# Side-chain changes in a nanobody directed at an ABM domain

A tyrosine carried on a helix is the landmark of the site studied here, on an ABM domain-containing protein from Bacillota. The site also includes a methionine, a tryptophan and a phenylalanine, along with polar and charged side chains.

Target sequence: MAKTAWIFSYKLRKNVTKEEFIECTQKLHDEVISKAKGFLSWEHYLQDQTWTDFVLWETEEDAKNATTVGQGKEVTEKFYACIQMQTCRALISQLVKQY

Starting nanobody (VHH) sequence: AVQLQASGGGFVQPGGSLRLSCAASGFTISRYNVGWFRQAPGKEREFVSYIWNVGSYTYYEDSVKGRFTISRDNSKNTVYLQMNSLRAEDTATYYCAANWFPDPRENAMDYWGQGTQVTVSS

All structures and effects on binding were computed, not measured, and may be mistaken. Residues are numbered sequentially along each chain, not by an antibody scheme. Each round introduced mutations into the parent sequence, the best nanobody up to that point, within its binding loops (CDR1 to CDR3).

1. P102Y and D103E, in CDR3, were predicted to diminish binding greatly. Tyr102 kept proline's contact with target Phe8 and added hydrogen bonds to target Tyr80 and the Thr67 backbone, while Glu103 reproduced the aspartate's contacts. However, binder Pro104 left target Gln86 and Cys88, and binder Asn53 lost its bond to Thr67, suggesting that the larger side chains displaced their neighbours.

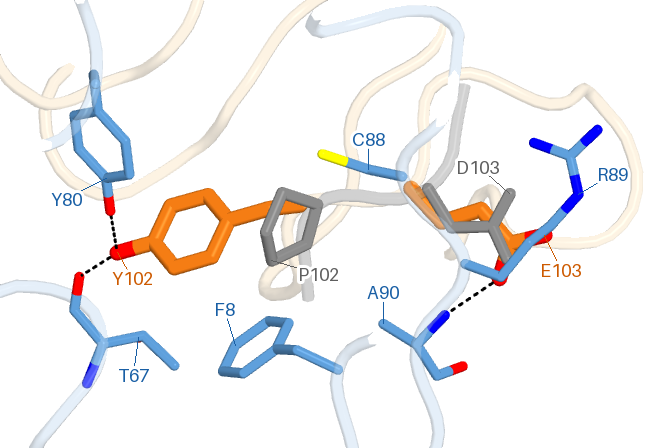
P102Y and D103E, with old side chains in gray, new ones in orange, and target residues including Phe8, Tyr80 and Arg89 in blue. Each close-up shows one of several predicted models, with close polar atoms joined by dashes; the description keeps to bonds found in a majority of the models.

2. With N53D and Y59N in CDR2 and R105D in CDR3, the design scored far below the parent sequence. Originally, binder Asn53 hydrogen-bonded to target Thr67 and Gln71, Tyr59 lay against target Met85 and Gln86, and Arg105 sat near the like-charged target Arg89. The variant could not be placed reliably, so its contacts offered no explanation.

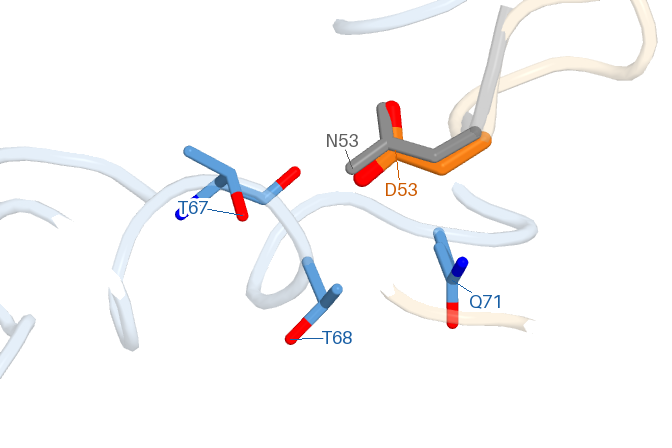
N53D, laid onto the earlier pose, beside target Thr67, Thr68 and Gln71.

3. The predicted effect of W100N and P104A, both in CDR3, was negative. Tryptophan had rested on target Lys64, whereas Asn100 only grazed target Thr67. Proline had met target Gln86 and Cys88, whereas Ala104 found no lasting partner. Both mutations removed nonpolar surface, and either could have contributed.

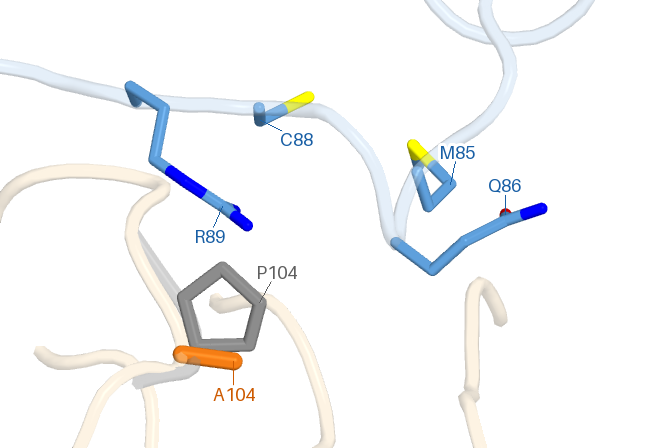
P104A with target Met85, Gln86, Cys88 and Arg89.

4. W100R and F101Y, in CDR3, were expected to enhance affinity. Arg100 still lay along target Lys64 and added hydrogen bonds to its backbone and to target Thr67, as a long side chain tipped with donors can. Tyr101 retained target Trp6, Thr67 and Ile92 and also reached Phe8. These gains apparently outweighed the lost bond between binder Arg31 and target Asn65, and both mutations entered the parent sequence.

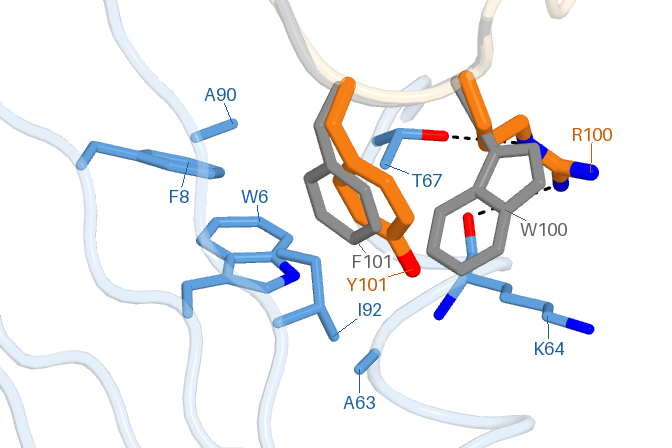
F101Y and W100R among target Trp6, Phe8, Lys64, Thr67 and Ile92.

5. R31N in CDR1 and N53K in CDR2 left predicted binding essentially unchanged. Asn31 touched target Thr68 as arginine had. Lys53 preserved the hydrogen bond to the target Thr67 backbone and leaned on Gln71 instead of bonding to it. Similar contacts plausibly gave a similar result, and neither mutation was kept.

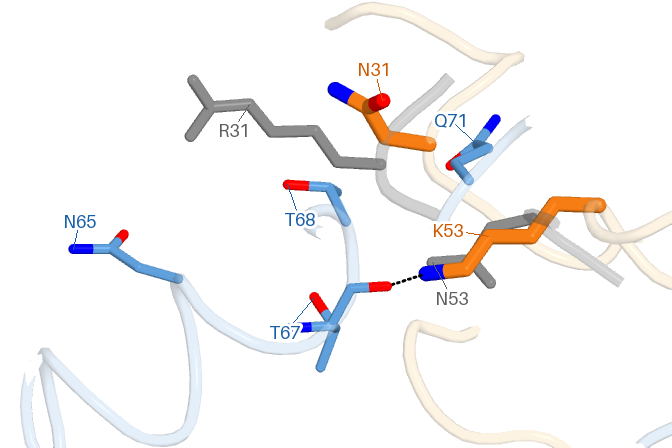
N53K and R31N near target Asn65, Thr67, Thr68 and Gln71.

6. After R100D and R105Y in CDR3, predicted binding was much weaker. Asp100 lost arginine's hold on target Lys64 and Thr67, and binder Tyr101 also slipped off Thr67. Tyr105 stayed against target Arg89 without the like charge, and binder Asp103 gained a salt bridge there. That improved pairing seemingly could not offset the losses along the helix.

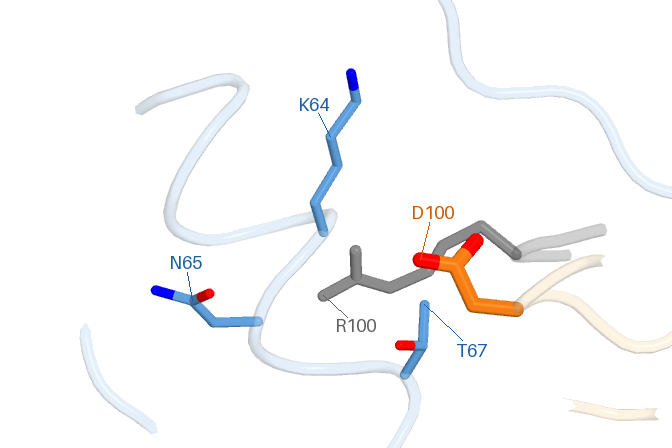
R100D beside target Lys64, Asn65 and Thr67.

7. The CDR3 pair R100Y and D103Y scored below the parent sequence. Tyr100 gave up arginine's hydrogen bonds and merely brushed target Thr68 and Gln71. Tyr103 exchanged the aspartate's contacts with target Arg89 and the Ala90 backbone for Phe8, Tyr80 and Cys88. The whole nanobody shifted, perhaps because the rings did not fit the earlier arrangement.

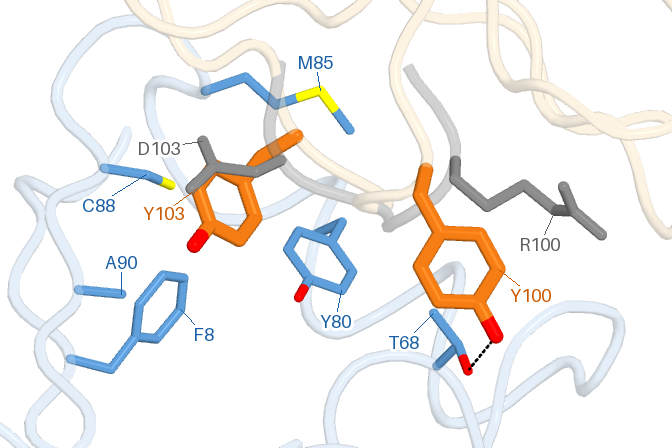
D103Y and R100Y, with the old binder laid onto the new pose, near target Phe8, Thr68, Tyr80 and Cys88.

8. Y57V in CDR2 and Y101V in CDR3 were expected to reduce affinity sharply. Val57 kept target Tyr80 but lost Glu77 and Ala81. Val101 touched target Ala90 and Ile92 but no longer reached Trp6, Phe8 or Thr67. A short, branched side chain probably left that aromatic patch underfilled, although this round did not separate the mutations.

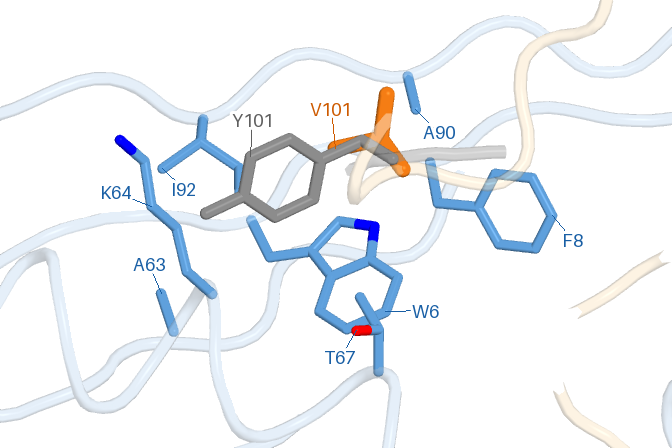
Y101V with target Trp6, Phe8, Thr67, Ala90 and Ile92.

9. W52Y, V54A and G55S, all in CDR2, scored about level with the parent sequence. Tyr52 held target Tyr80 and Met85 but released Ile83 and Cys88, and Ala54 kept Tyr80 while losing target Gln71 and Thr76. In return, Ser55 reached Tyr80 and binder Ser56 bonded to target Glu77. Gains and losses may have cancelled, and the set was not retained.

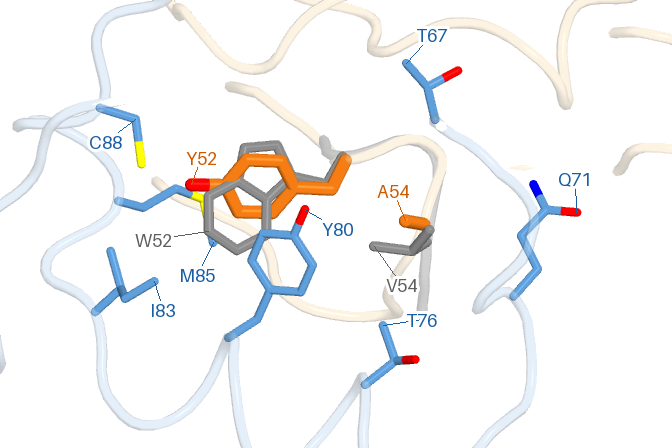
V54A and W52Y near target Gln71, Thr76, Tyr80, Met85 and Cys88.

10. For Y57V in CDR2 with R100S in CDR3, the predicted effect was neutral, and the parent sequence stood. Val57 traded target Glu77 and Ala81 for Met85, staying on Tyr80, while binder Ser56 bonded to Glu77. Ser100 lost arginine's hydrogen bonds, so either these were dispensable here or the CDR2 changes compensated. The tolerance of Val57 pointed to Y101V as the likelier liability in round 8.

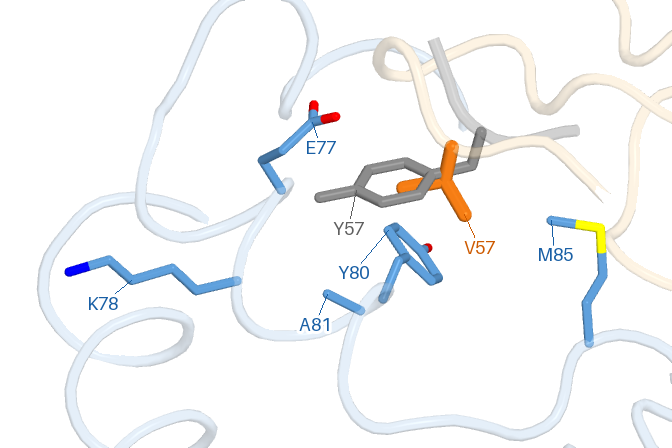
Y57V beside target Glu77, Tyr80, Ala81 and Met85.

11. V54A, G55S and Y57L, in CDR2, were predicted to boost binding. Ala54, Ser55 and Leu57 all lay against target Tyr80. Leucine also retained target Ala81, and although tyrosine's bond to the target Glu77 backbone disappeared, binder Ser56 bonded to that residue. Comparison with round 9 suggested that leucine suited this remodelled loop, without isolating its effect. All three mutations were carried forward.

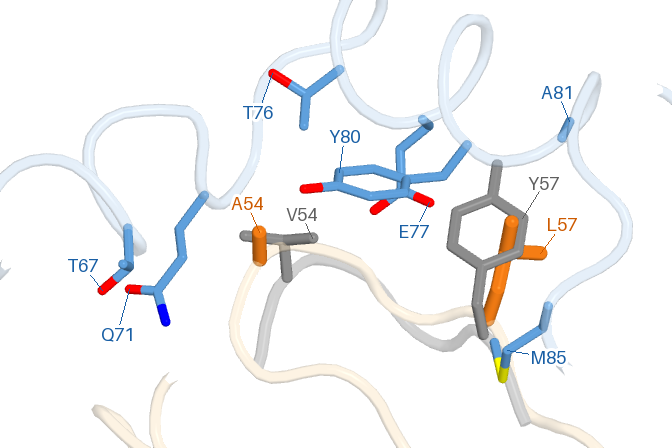
Y57L and V54A with target Gln71, Glu77, Tyr80 and Ala81.

12. T28D in CDR1, with W52Y and Y59L in CDR2, made little difference to expected affinity. Position 28 had no stable contact before or after. Tyr52 lost target Cys88 but hydrogen-bonded to the Met85 backbone, while Leu59 kept target Gln86 and lost Met85. A polar gain may have balanced the reduced packing, and none of these mutations was adopted.

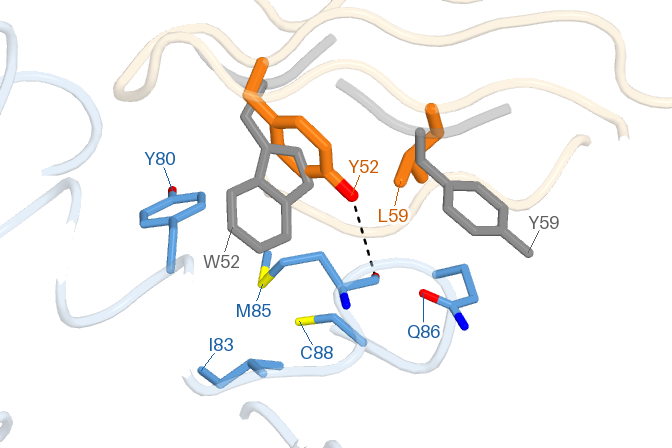
W52Y and Y59L near target Tyr80, Met85, Gln86 and Cys88.

13. With N53Y and T58Y in CDR2, predicted binding was weaker. Asn53 had rested on target Thr68 and bonded through its own backbone to Gln71, whereas Tyr53 only skimmed the surface, and binder Ala54 lost target Tyr80. Position 58 hardly met target Met85 in either form, making the ring at 53 the likelier cause.

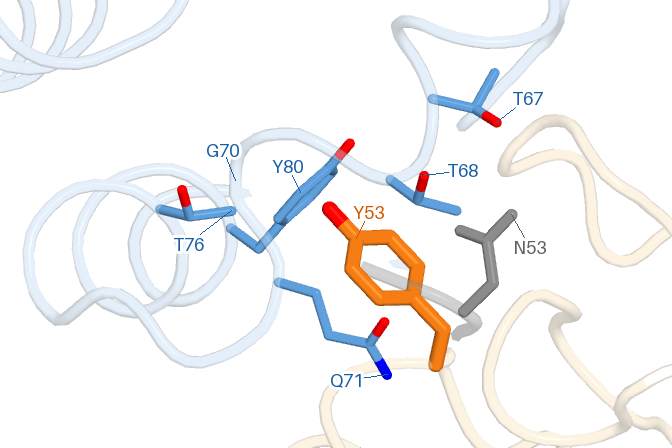
N53Y among target Thr67, Thr68, Gln71 and Tyr80.

14. Y50I and N53D in CDR2, with Y101F in CDR3, had a strongly negative predicted effect. Ile50 maintained contact with target Met85, but Asp53 lost target Thr68 and Phe101 lost target Phe8. N53D had also accompanied the large decline in round 2, so a negative charge may be unwelcome here, although it was never tested alone.

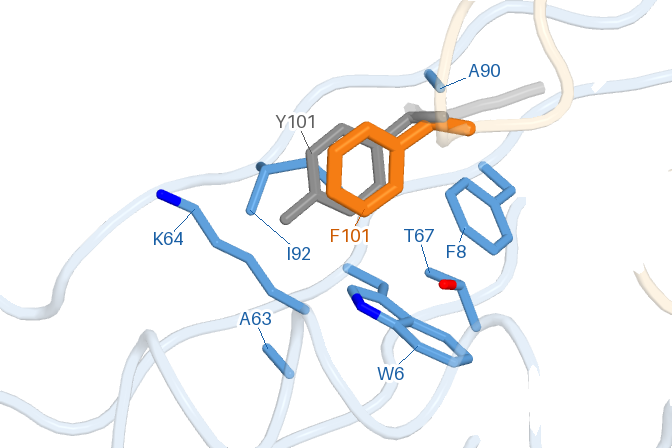
Y101F with target Trp6, Phe8, Thr67 and Ile92.

15. T58Y in CDR2 and R100N in CDR3 were expected to reduce affinity. Position 58 again stayed at the margin of target Met85. Asn100 lost the packing against target Lys64 and the hydrogen bonds to its backbone and to Thr67. Asparagine can donate such bonds, but it was probably too short to make them here.

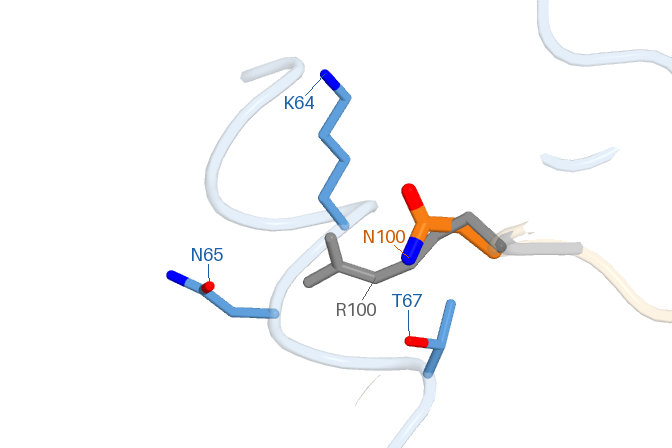
R100N beside target Lys64, Asn65 and Thr67.

16. A variant with R31K in CDR1 and N53R and S55G in CDR2 scored far below the parent sequence. Lys31 exchanged a hydrogen bond to target Asn65 for contact with Thr68, and Arg53 gained a bond to the target Thr67 backbone. Binder Gly55 and Ala54 both lost target Tyr80, and Ser56 lost its bonds to target Glu77. Glycine's flexibility or arginine's bulk may have unsettled the loop.

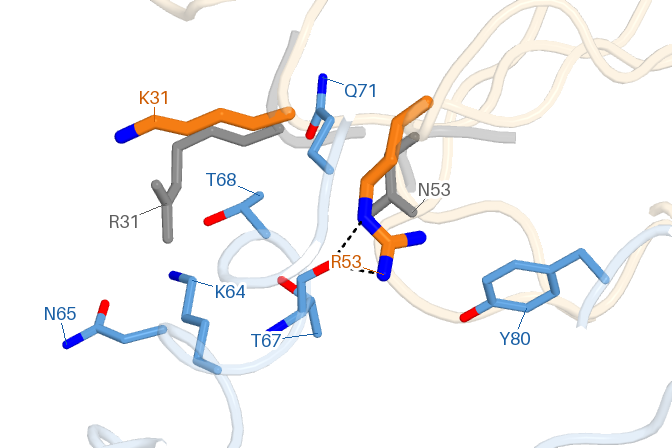
N53R and R31K near target Asn65, Thr67, Thr68 and Gln71.

17. W52Y in CDR2 and P104I in CDR3 were predicted to boost binding, and both were kept. Tyr52 again bonded to the target Met85 backbone, and Ile104 retained target Gln86, although both positions lost Cys88. Binder Leu57 moved from target Tyr80 and Ala81 to Met85, which binder Pro102 also reached, and Tyr101 gained target Lys64. Since W52Y had appeared in neutral combinations before, replacing the rigid proline may have helped CDR3 settle.

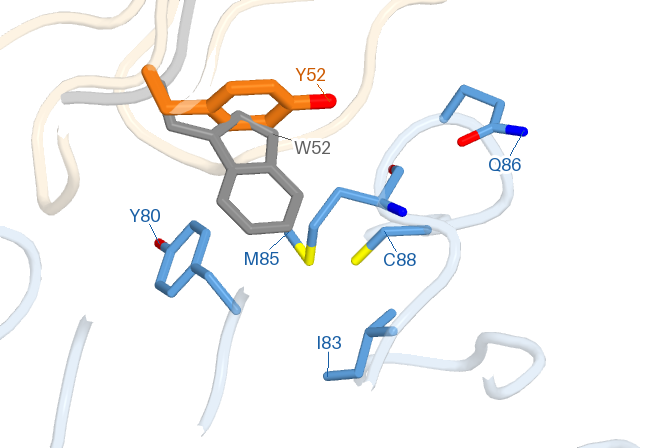
W52Y with target Tyr80, Ile83, Met85, Gln86 and Cys88.

The product of round 17 was the best design overall, carrying W52Y, V54A, G55S, Y57L, W100R, F101Y and P104I. Its predicted binding was far stronger than that of the starting nanobody, and its interface was modelled with confidence.

Final sequence: AVQLQASGGGFVQPGGSLRLSCAASGFTISRYNVGWFRQAPGKEREFVSYIYNASSLTYYEDSVKGRFTISRDNSKNTVYLQMNSLRAEDTATYYCAANRYPDIRENAMDYWGQGTQVTVSS

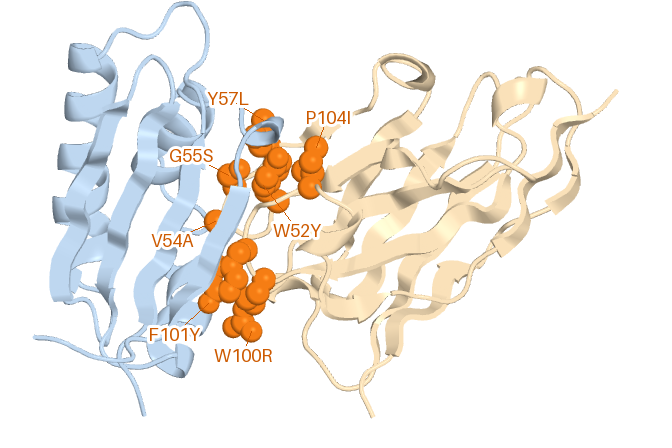
The final complex, with the target in pale blue, the binder in pale orange and side chains that differ from the start as orange spheres.

In CDR3, the predictions favored an aromatic ring at binder position 101, preferably tyrosine, across target Trp6, Phe8 and Ile92. At 100 they favored a long hydrogen-bond donor, arginine, reaching target Lys64 and Thr67, although serine was tolerated in one combination. Compact Pro102 on target Phe8, Asp103 against target Arg89 and Ala90, and nonpolar Ile104 on target Gln86 completed this side of the interface.

In CDR2, they favored close coverage of target Tyr80 and Met85, with tyrosine at 52, small side chains at 54 and 55, and leucine at 57. Binder Ser56 supplied hydrogen bonds to target Glu77, and neutral Asn53 fitted against target Thr68 and Gln71, with lysine a tolerated alternative.

The predictions disfavored combinations containing aspartate, tyrosine or arginine at 53; aspartate, asparagine or tyrosine at 100; valine at 101; enlarged side chains at 102 and 103; or alanine at 104. Because every round changed several residues, these preferences remained inferences from combinations.